# Fitting a helical minibinder to an insect lipid-recognition domain

A surface that mixes greasy side chains with charges and exposed backbone poses a chemical problem: a binder must cover the nonpolar parts without stranding polar groups that water would otherwise satisfy. The surface studied here belonged to an MD-2-related lipid-recognition domain-containing protein from Phaedon cochleariae, and the binder was a 64-residue helical protein.

Target sequence: MERVGACKEPYKAVETPLVNLKITHFNRTMKLLSYDVTFKRPIDENLECIIHVEKLTDLGWRKLLFLPKIRNICEFGMNYYRQQYIPLVTALGVVNPDKCPIPAGSYSLKNFPLDTSVTQNIPPLMRGRTVTTMILQEPKKKILVHCLEFTMIIE

Starting binder: MTSEELIKEFKKLLKKIKGMTSKEVKEYFENNEEARELKEELDERASKDPKVFEEYVKVQAEIL

In silico complex, binder last:
Amino acid sequence: MERVGACKEPYKAVETPLVNLKITHFNRTMKLLSYDVTFKRPIDENLECIIHVEKLTDLGWRKLLFLPKIRNICEFGMNYYRQQYIPLVTALGVVNPDKCPIPAGSYSLKNFPLDTSVTQNIPPLMRGRTVTTMILQEPKKKILVHCLEFTMIIE
Amino acid sequence: MTSEELIKEFKKLLKKIKGMTSKEVKEYFENNEEARELKEELDERASKDPKVFEEYVKVQAEIL
Repeated sequence: MERVGACKEPYKAVETPLVNLKITHFNRTMKLLSYDVTFKRPIDENLECIIHVEKLTDLGWRKLLFLPKIRNICEFGMNYYRQQYIPLVTALGVVNPDKCPIPAGSYSLKNFPLDTSVTQNIPPLMRGRTVTTMILQEPKKKILVHCLEFTMIIE
Repeated sequence: MTSEELIKEFKKLLKKIKGMTSKEVKEYFENNEEARELKEELDERASKDPKVFEEYVKVQAEIL
């Protein structure tokens, strides 16, 4: 992972921004991620998560995947990506990390390991320079709750 | 329509957009209600069924 950060327009103005974002180099395969967030609403079935993946090609940035809207990222993470989800939400300070919803509140991540060796589990089509945008929104009132952008170079 | 049938129709759509930039793909979906409806139905099924989710991702990787 080369970079993680806030999203660009049109997803820049969000209800819950990343605060005190820091990425430090730990070793050849590991970086450490720190940030604070304050969610004004629970992360539950009323929110949807949209994931965009784009890859840099000779013809410019191209959409790599059309991923489904995820109606409850808490349950999605627990059921399909538990090994990545539980350590993250536990490190953030979520009290019952194996239960949904994630309550509204302030959470803090300090020096969380991003092990780049786990990129071996990423589909081969994501190899090269990619940008993943994860958008968390409330669709009825069209509230943009949170947004993360990940820039990766996957060999 | 079954999930398998929806995936087959989605493969046809993917072949049509394979060479497009992200801007061109966005415009294609803005101007094509049938394409939007197909994607929305597949999104809904994939959100509820891991097998559909995996195939939905797999066919995109194979074609795009």

No structure or outcome here was measured; all came from computation. Each variant was built on and compared with the template, the best design up to that point. Mutations always refer to the binder, and target residues are identified as such.

## 1. D43T + L64I

D43 lay in helix 3 and L64 at the binder's C-terminus. Neither had assignable contacts, since the starting design could not be docked reliably. The predicted effect of D43T + L64I on target engagement was negligible. The variant's placement was also uncertain, so it revealed little about either position.

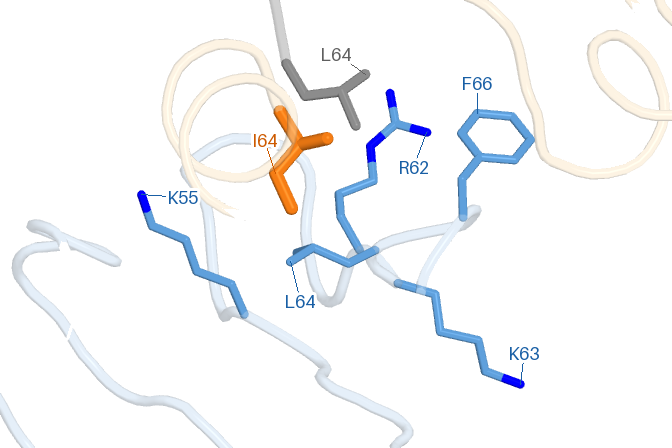
L64I near target K55, R62, K63, L64 and F66, with the old side chain gray, the new one orange and target residues blue. Only one of the repeated predictions is pictured each time, with dashes for its possible hydrogen bonds; the text follows the consensus of the predictions, so the two can differ.

## 2. E44Q + A61N

E44 in helix 3 and A61 in helix 4 likewise had no known partners. Computed against the template, E44Q + A61N was essentially flat for binding. Adding these amides produced no dependable binding mode, and the starting design remained the template.

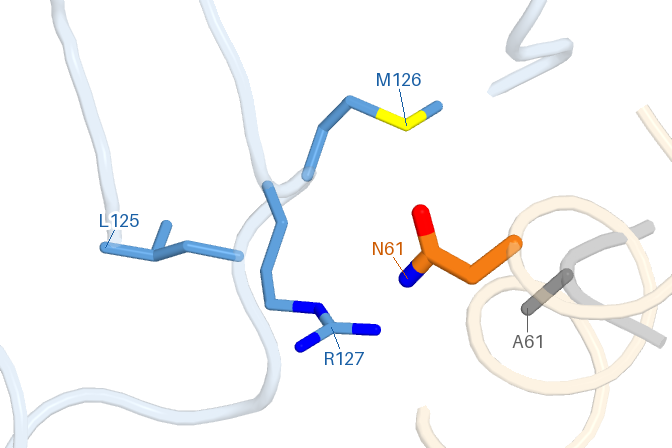
A61N with target L125, M126 and R127.

## 3. S47N + V57L

S47 in helix 3 and V57 in helix 4 were also without defined contacts. Introducing S47N + V57L was predicted to raise binding greatly, and this variant became the template.

A defined pose emerged. N47 lay against target R71 and hydrogen-bonded to the backbone of target K69 and R71, while its own backbone bonded to target Y80. L57 only grazed target F66, L67 and Y81. An amide can both donate and accept hydrogen bonds, which suits exposed loop backbone and made N47 the likelier contributor, although it was not tested alone.

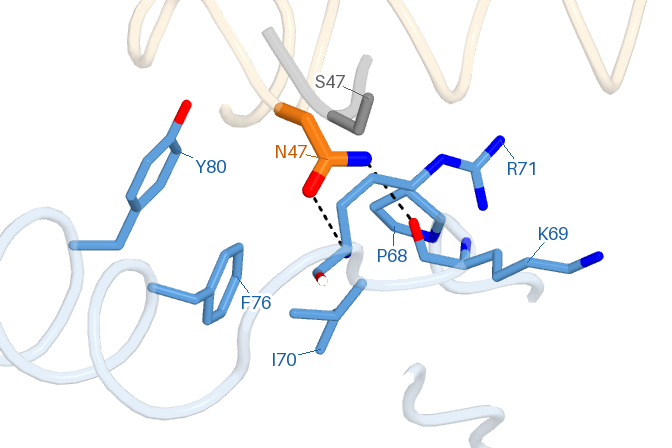
S47N with target P68, K69, I70, R71, F76 and Y80.

## 4. E44D + F53Y

E44 formed a salt bridge with target R71, and F53 in helix 4 rested against target P68, F76, Y80 and Y81. With E44D + F53Y in place, the binder was predicted to outperform the template, and both mutations were carried forward.

D44 kept the salt bridge, and binder E40 now paired with target R71 too. Y53 preserved the ring packing and added a hydrogen bond to target Y81. The gain may have come from that hydroxyl, from a better arrangement of acids around the arginine, or from both.

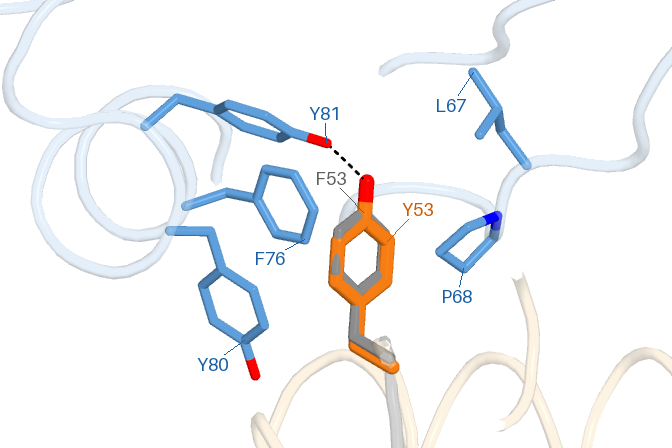
F53Y with target L67, P68, F76, Y80 and Y81.

## 5. E40D + L57V

In this template, E40 in helix 3 made salt bridges with target K69 and R71, and L57 leaned on target L65. Modelled target engagement was reduced by E40D + L57V. D40 scarcely reached target R71, and V57 merely brushed target L67. Each side chain had lost a carbon, so insufficient reach was a plausible cause at either position.

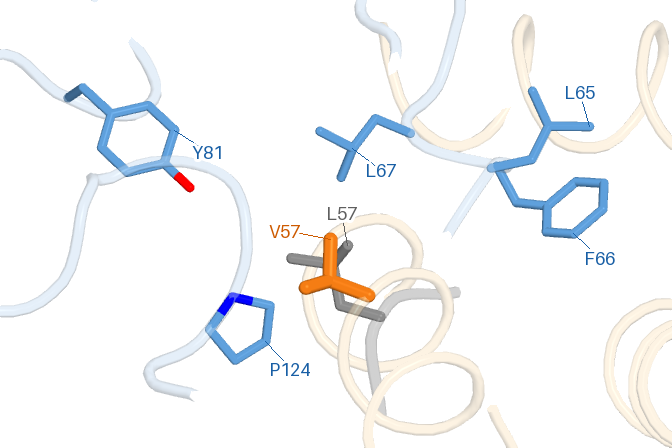
L57V with target L65, F66, L67, Y81 and P124.

## 6. S22T + N47Q

S22, at the start of helix 2, hydrogen-bonded to target E54 and to the strand backbone at target W61 and K63. N47 held the backbone of target K69 and R71. The computed outcome of S22T + N47Q was about level for binding, and the template was retained.

T22 kept the strand bonds but met target E54 through packing alone. Q47 kept the loop bonds and lay against target I70 and F76, while binder A46 came away from target P68. Preserving the hydroxyl and the amide probably explained the tolerance.

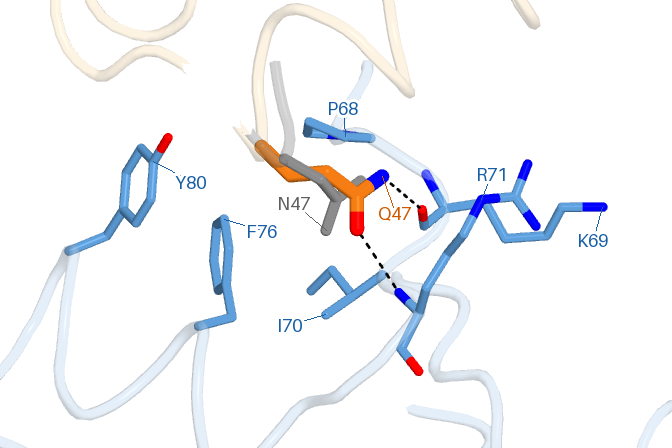
N47Q with target P68, K69, I70, R71, F76 and Y80.

## 7. F10L + A46F

F10 in helix 1 contacted target F66. A46 in helix 3 sat against target P68 and bonded through its backbone to target Y80. Introducing F10L + A46F was predicted to lower binding.

L10 had no persistent partner. F46 reached target P68 and F76 but lost the backbone bond. Binder residues 19–21 gained strand contacts, whereas K39, E40 and N47 gave up bonds to target L67, R71 and Y80, respectively. The bulky ring may have displaced helix 3, while the smaller leucine left target F66 less covered.

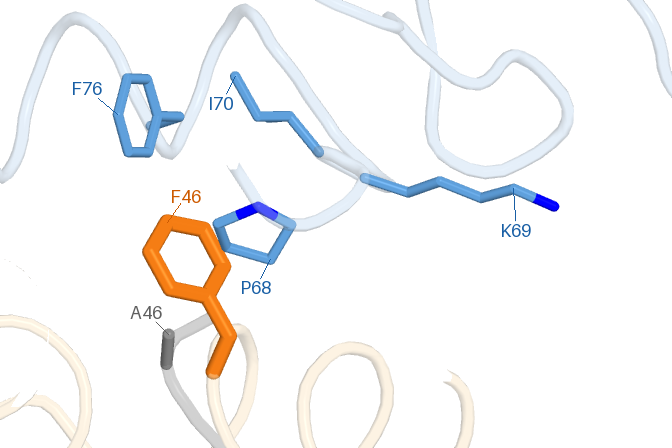
A46F with target P68, K69, I70 and F76.

## 8. V25F + N47V

V25 in helix 2 touched target F66, and N47 bonded to the target's loop backbone. With V25F + N47V in place, the modelled binder fell far short of the template.

F25 still met target F66, but V47 kept only its backbone bond to target Y80. Binder S22 lost its bond to target E54, and A46 its contact with target P68. Valine cannot replace an amide's hydrogen bonds, and crowding by F25 may have added to the cost.

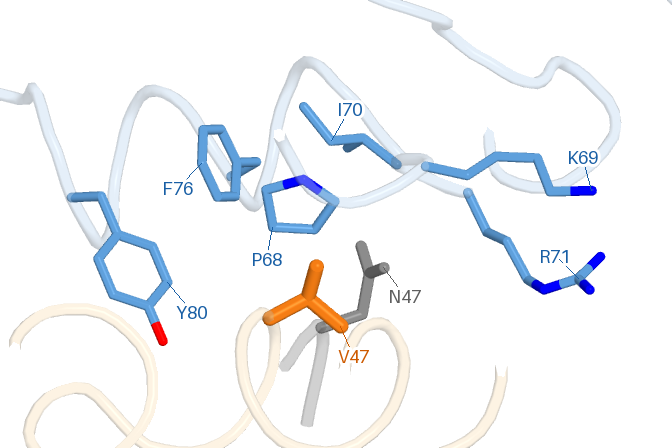
N47V with target P68, K69, I70, R71, F76 and Y80.

## 9. F29I + D44E

F29 in helix 2 also bordered target F66, while D44 paired with target R71. Predicted target engagement was sharply reduced with F29I + D44E.

I29 remained against target F66, but E44 found no lasting partner. Binder residues 19–21 gained strand contacts as K39, E40 and A46 lost their bonds to target L67, R71 and Y80. Glutamate at 44 had formed a salt bridge in variant 3, so its length alone was an incomplete explanation; altered packing around I29 may have shifted the helices.

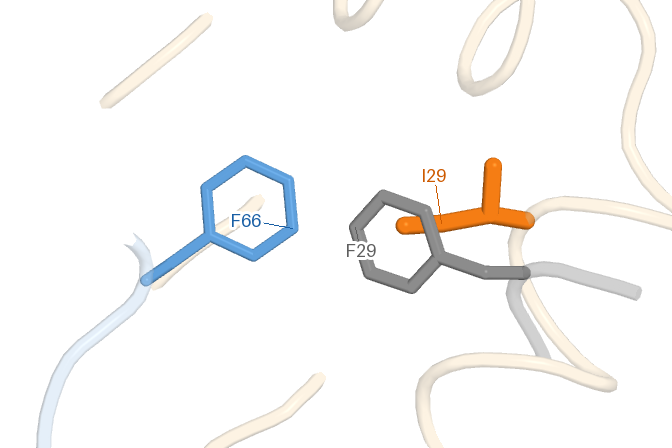
F29I with target F66.

## 10. E40Y + N47G

E40 paired with target K69 and R71, and N47 bonded to the backbone of the same residues. Computed against the template, E40Y + N47G was strongly negative for binding. The variant could no longer be placed reliably. Removing both the charge and the amide presumably weakened the hold on this loop, and glycine may also have loosened helix 3.

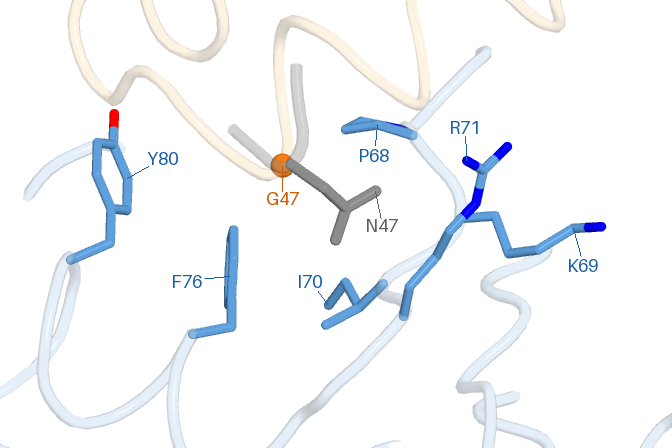
N47G with target P68, K69, I70, R71, F76 and Y80.

## 11. L14A + N47F

L14 in helix 1 contacted target F66, and N47 supplied its amide to the target loop. Introducing L14A + N47F was expected to lower binding substantially.

A14 made no stable contact. F47 lay against target I70, N72 and F76 without the former hydrogen bonds, and binder S22 and D43 lost bonds to target E54 and K69. Binder Y56 gained a bond to the target F66 backbone, and L57 reached target P123 and L125. These additions apparently could not offset the lost polar contacts and thinner cover over target F66.

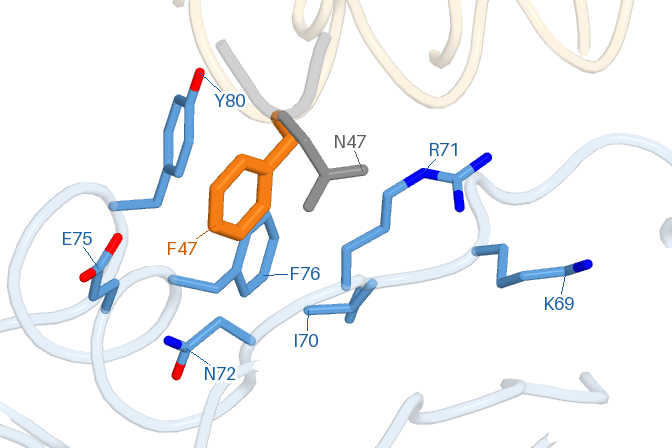
N47F with target K69, I70, R71, N72, E75, F76 and Y80.

## 12. S22D + F29I

S22 bonded to target E54 and the adjacent strand, and F29 touched target F66. With S22D + F29I in place, the binder was predicted to underperform the template by a wide margin.

D22 lay against target R62 and K63, retaining the backbone bond to the latter but losing target E54 and W61. I29 still touched target F66. New packing appeared elsewhere, but binder A46 and Y56 left target P68 and L67. Repulsion between D22 and target E54 was plausible, although F29I, shared with variant 9, was also suspect.

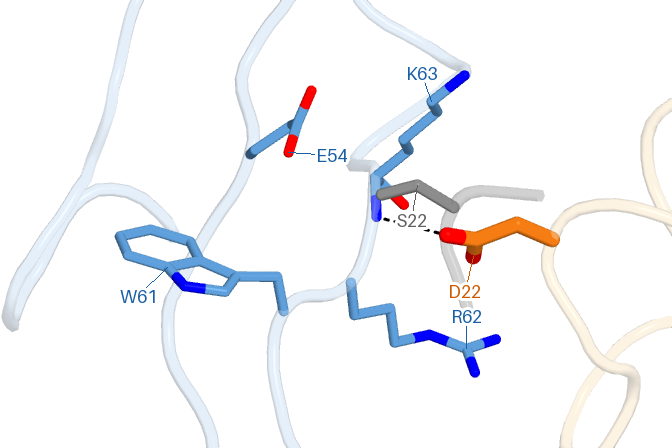
S22D with target E54, W61, R62 and K63.

## 13. Y53F + Y56F

Y53 sat among target P68, F76, Y80 and Y81, hydrogen-bonding to the last. Y56, a turn further along helix 4, covered target L67 and P68. The computed effect of Y53F + Y56F was a reduction in target engagement.

F53 lost the hydrogen bond and the contact with target Y80, and F56 moved from target L67 to F66. Binder residues 19–21 gained strand contacts, while K39, D43 and D49 lost contacts with target L67, P68 and Y80. Together with variant 4, this suggested a role for the Y53 hydroxyl without isolating it.

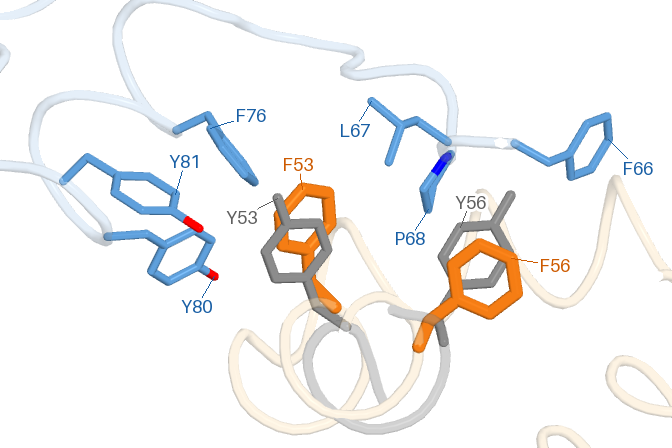
Y53F + Y56F with target F66, L67, P68, F76, Y80 and Y81.

## 14. D44Y + Y56D

D44 was paired with target R71, and Y56 covered target L67 and P68. In the computed comparison, D44Y + Y56D was markedly negative for binding.

Y44 hardly met target R71, and D56 touched only target P68. Binder K39 gained a bond to the target F66 backbone, but L14 lost contact with that residue. The swap probably mismatched both sites, taking an acid from an arginine and placing one against a nonpolar surface.

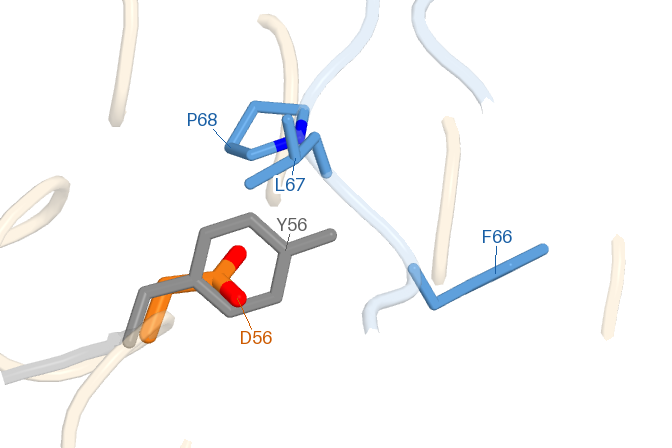
Y56D with target F66, L67 and P68.

## 15. Q60W + A61Y

Q60 in helix 4 lay against target L65 and F66 and bonded to the latter's backbone, while A61 grazed target L125. Introducing Q60W + A61Y was predicted to weaken binding.

W60 spread over target L65, F66 and L67 without that bond, and Y61 reached target P123 and M126. Binder L57, I63 and L64 gained packing, but L14 and I17 left target F66, and A46 left target P68. The large rings seemed to favor helix 4 contacts at the expense of other helices.

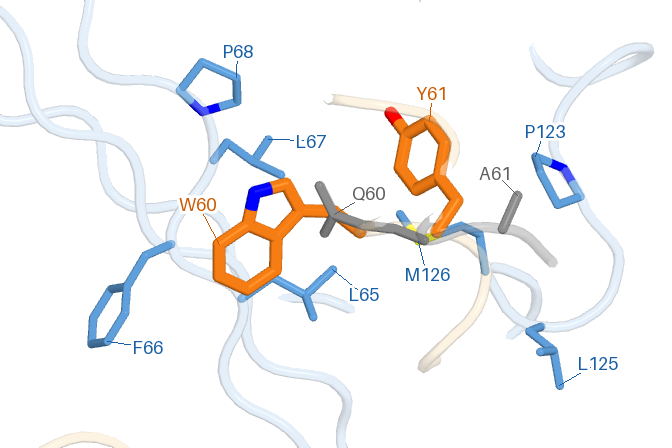
Q60W + A61Y with target L65, F66, L67, P68, P123, L125 and M126.

## 16. D43P + L57D

D43 rested on target P68 and bonded to the target K69 backbone, and L57 contacted target L65. With D43P + L57D in place, the modelled binder ranked far below the template. No trustworthy pose remained. Proline probably distorted helix 3, and aspartate brought a charge to nonpolar surroundings; either could have sufficed.

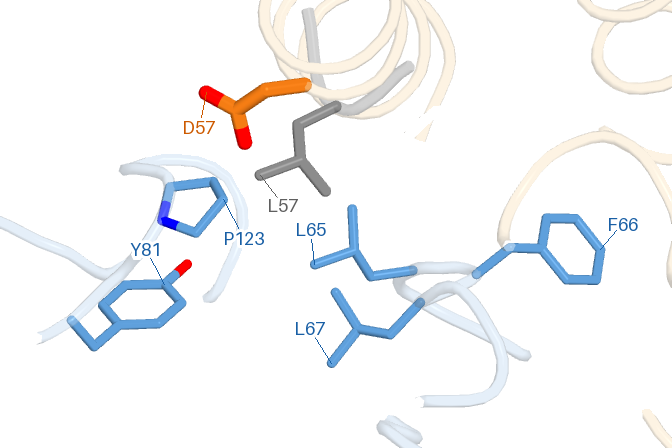
L57D, superimposed on the template's pose, with target L65, F66, L67, Y81 and P123.

## 17. K39N + L64I

K39 in helix 3 lay along target F66 and bonded to the target L67 backbone. Binder L64 also touched target F66. Predicted target engagement dropped steeply with K39N + L64I.

N39 made no consistent contact, and I64 only skimmed target K63. Asparagine probably lacked the reach of lysine, which offers a nonpolar stem and a distant hydrogen-bond donor. L64I had seemed harmless in variant 1, but there had been no defined interface to disturb.

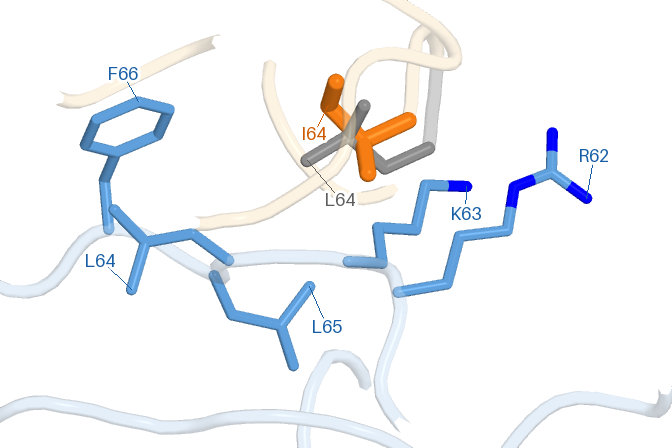
L64I with target R62, K63, L64, L65 and F66.

## 18. K39H + A46V

K39 engaged target F66 and L67, and A46 engaged target P68 and Y80. Computed against the template, K39H + A46V was heavily unfavorable for binding.

V46 preserved the contacts of alanine, whereas H39 had no regular partner. As in variant 17, this pointed to the loss of lysine, although a cost from branched valine within the helix could not be excluded.

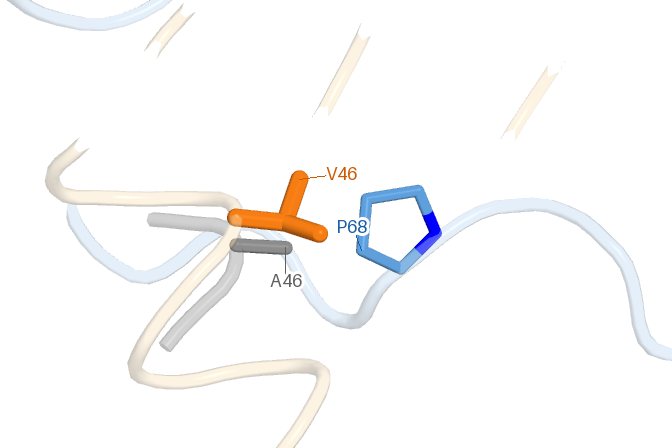
A46V with target P68.

## 19. K48Y + A61E

K48, at the end of helix 3, made only glancing contact with target Y80, as did A61 with target L125. Introducing K48Y + A61E was predicted to raise binding, and the variant became the template.

Y48 lay against target R71, as aromatic rings often do with arginine. E61 met target P124 and hydrogen-bonded to the target L125 backbone. Binder L57 gained target P123, while N47 lost its backbone bond to target Y80. Both mutations plausibly helped by extending the interface from underused positions.

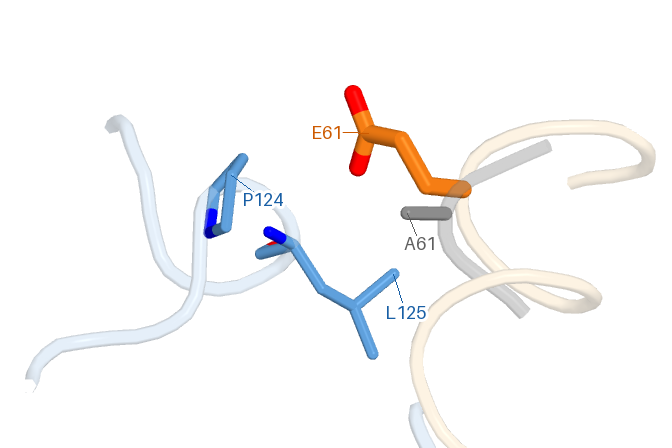
A61E with target P124 and L125.

## Best design and requirements of the site

Variant 19 was the best overall, carrying E44D + S47N + K48Y + F53Y + V57L + A61E. It was predicted to bind far better than the starting design, with a confidently modelled interface.

Final binder: MTSEELIKEFKKLLKKIKGMTSKEVKEYFENNEEARELKEELDDRANYDPKVYEEYLKVQEEIL

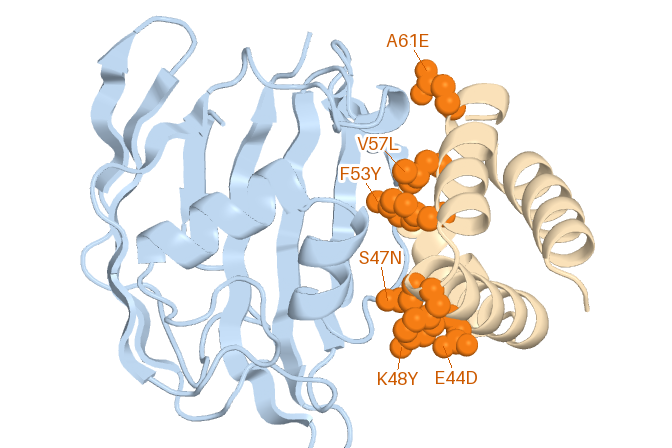
The final complex, with the target pale blue, the binder pale orange and side chains that differ from the start as orange spheres.

The predictions favored a binder that enclosed target F66 with nonpolar side chains, here F10, L14, I17, V25 and F29, together with the long stem of K39. Around target P68 and the aromatic patch of F76, Y80 and Y81, they favored a small residue at binder position 46 and tyrosines at 53 and 56. Leucine suited position 57, near target P123.

The target's exposed backbone called for polar partners: an amide at binder position 47, lysine at 39, aspartate at 43, glutamine at 60 and glutamate at 61. Basic target K69 and R71 were best met by binder E40 and D44, with Y48 alongside. A small hydroxyl residue suited binder position 22, beside target E54 and the strand.

Because mutations came in pairs, these assignments remained inferences. The predictions argued against trimming the side chains around target F66, placing acids at binder positions 22, 56 or 57, putting proline or glycine in helix 3, and trading hydrogen bonds to the target backbone for hydrophobic bulk.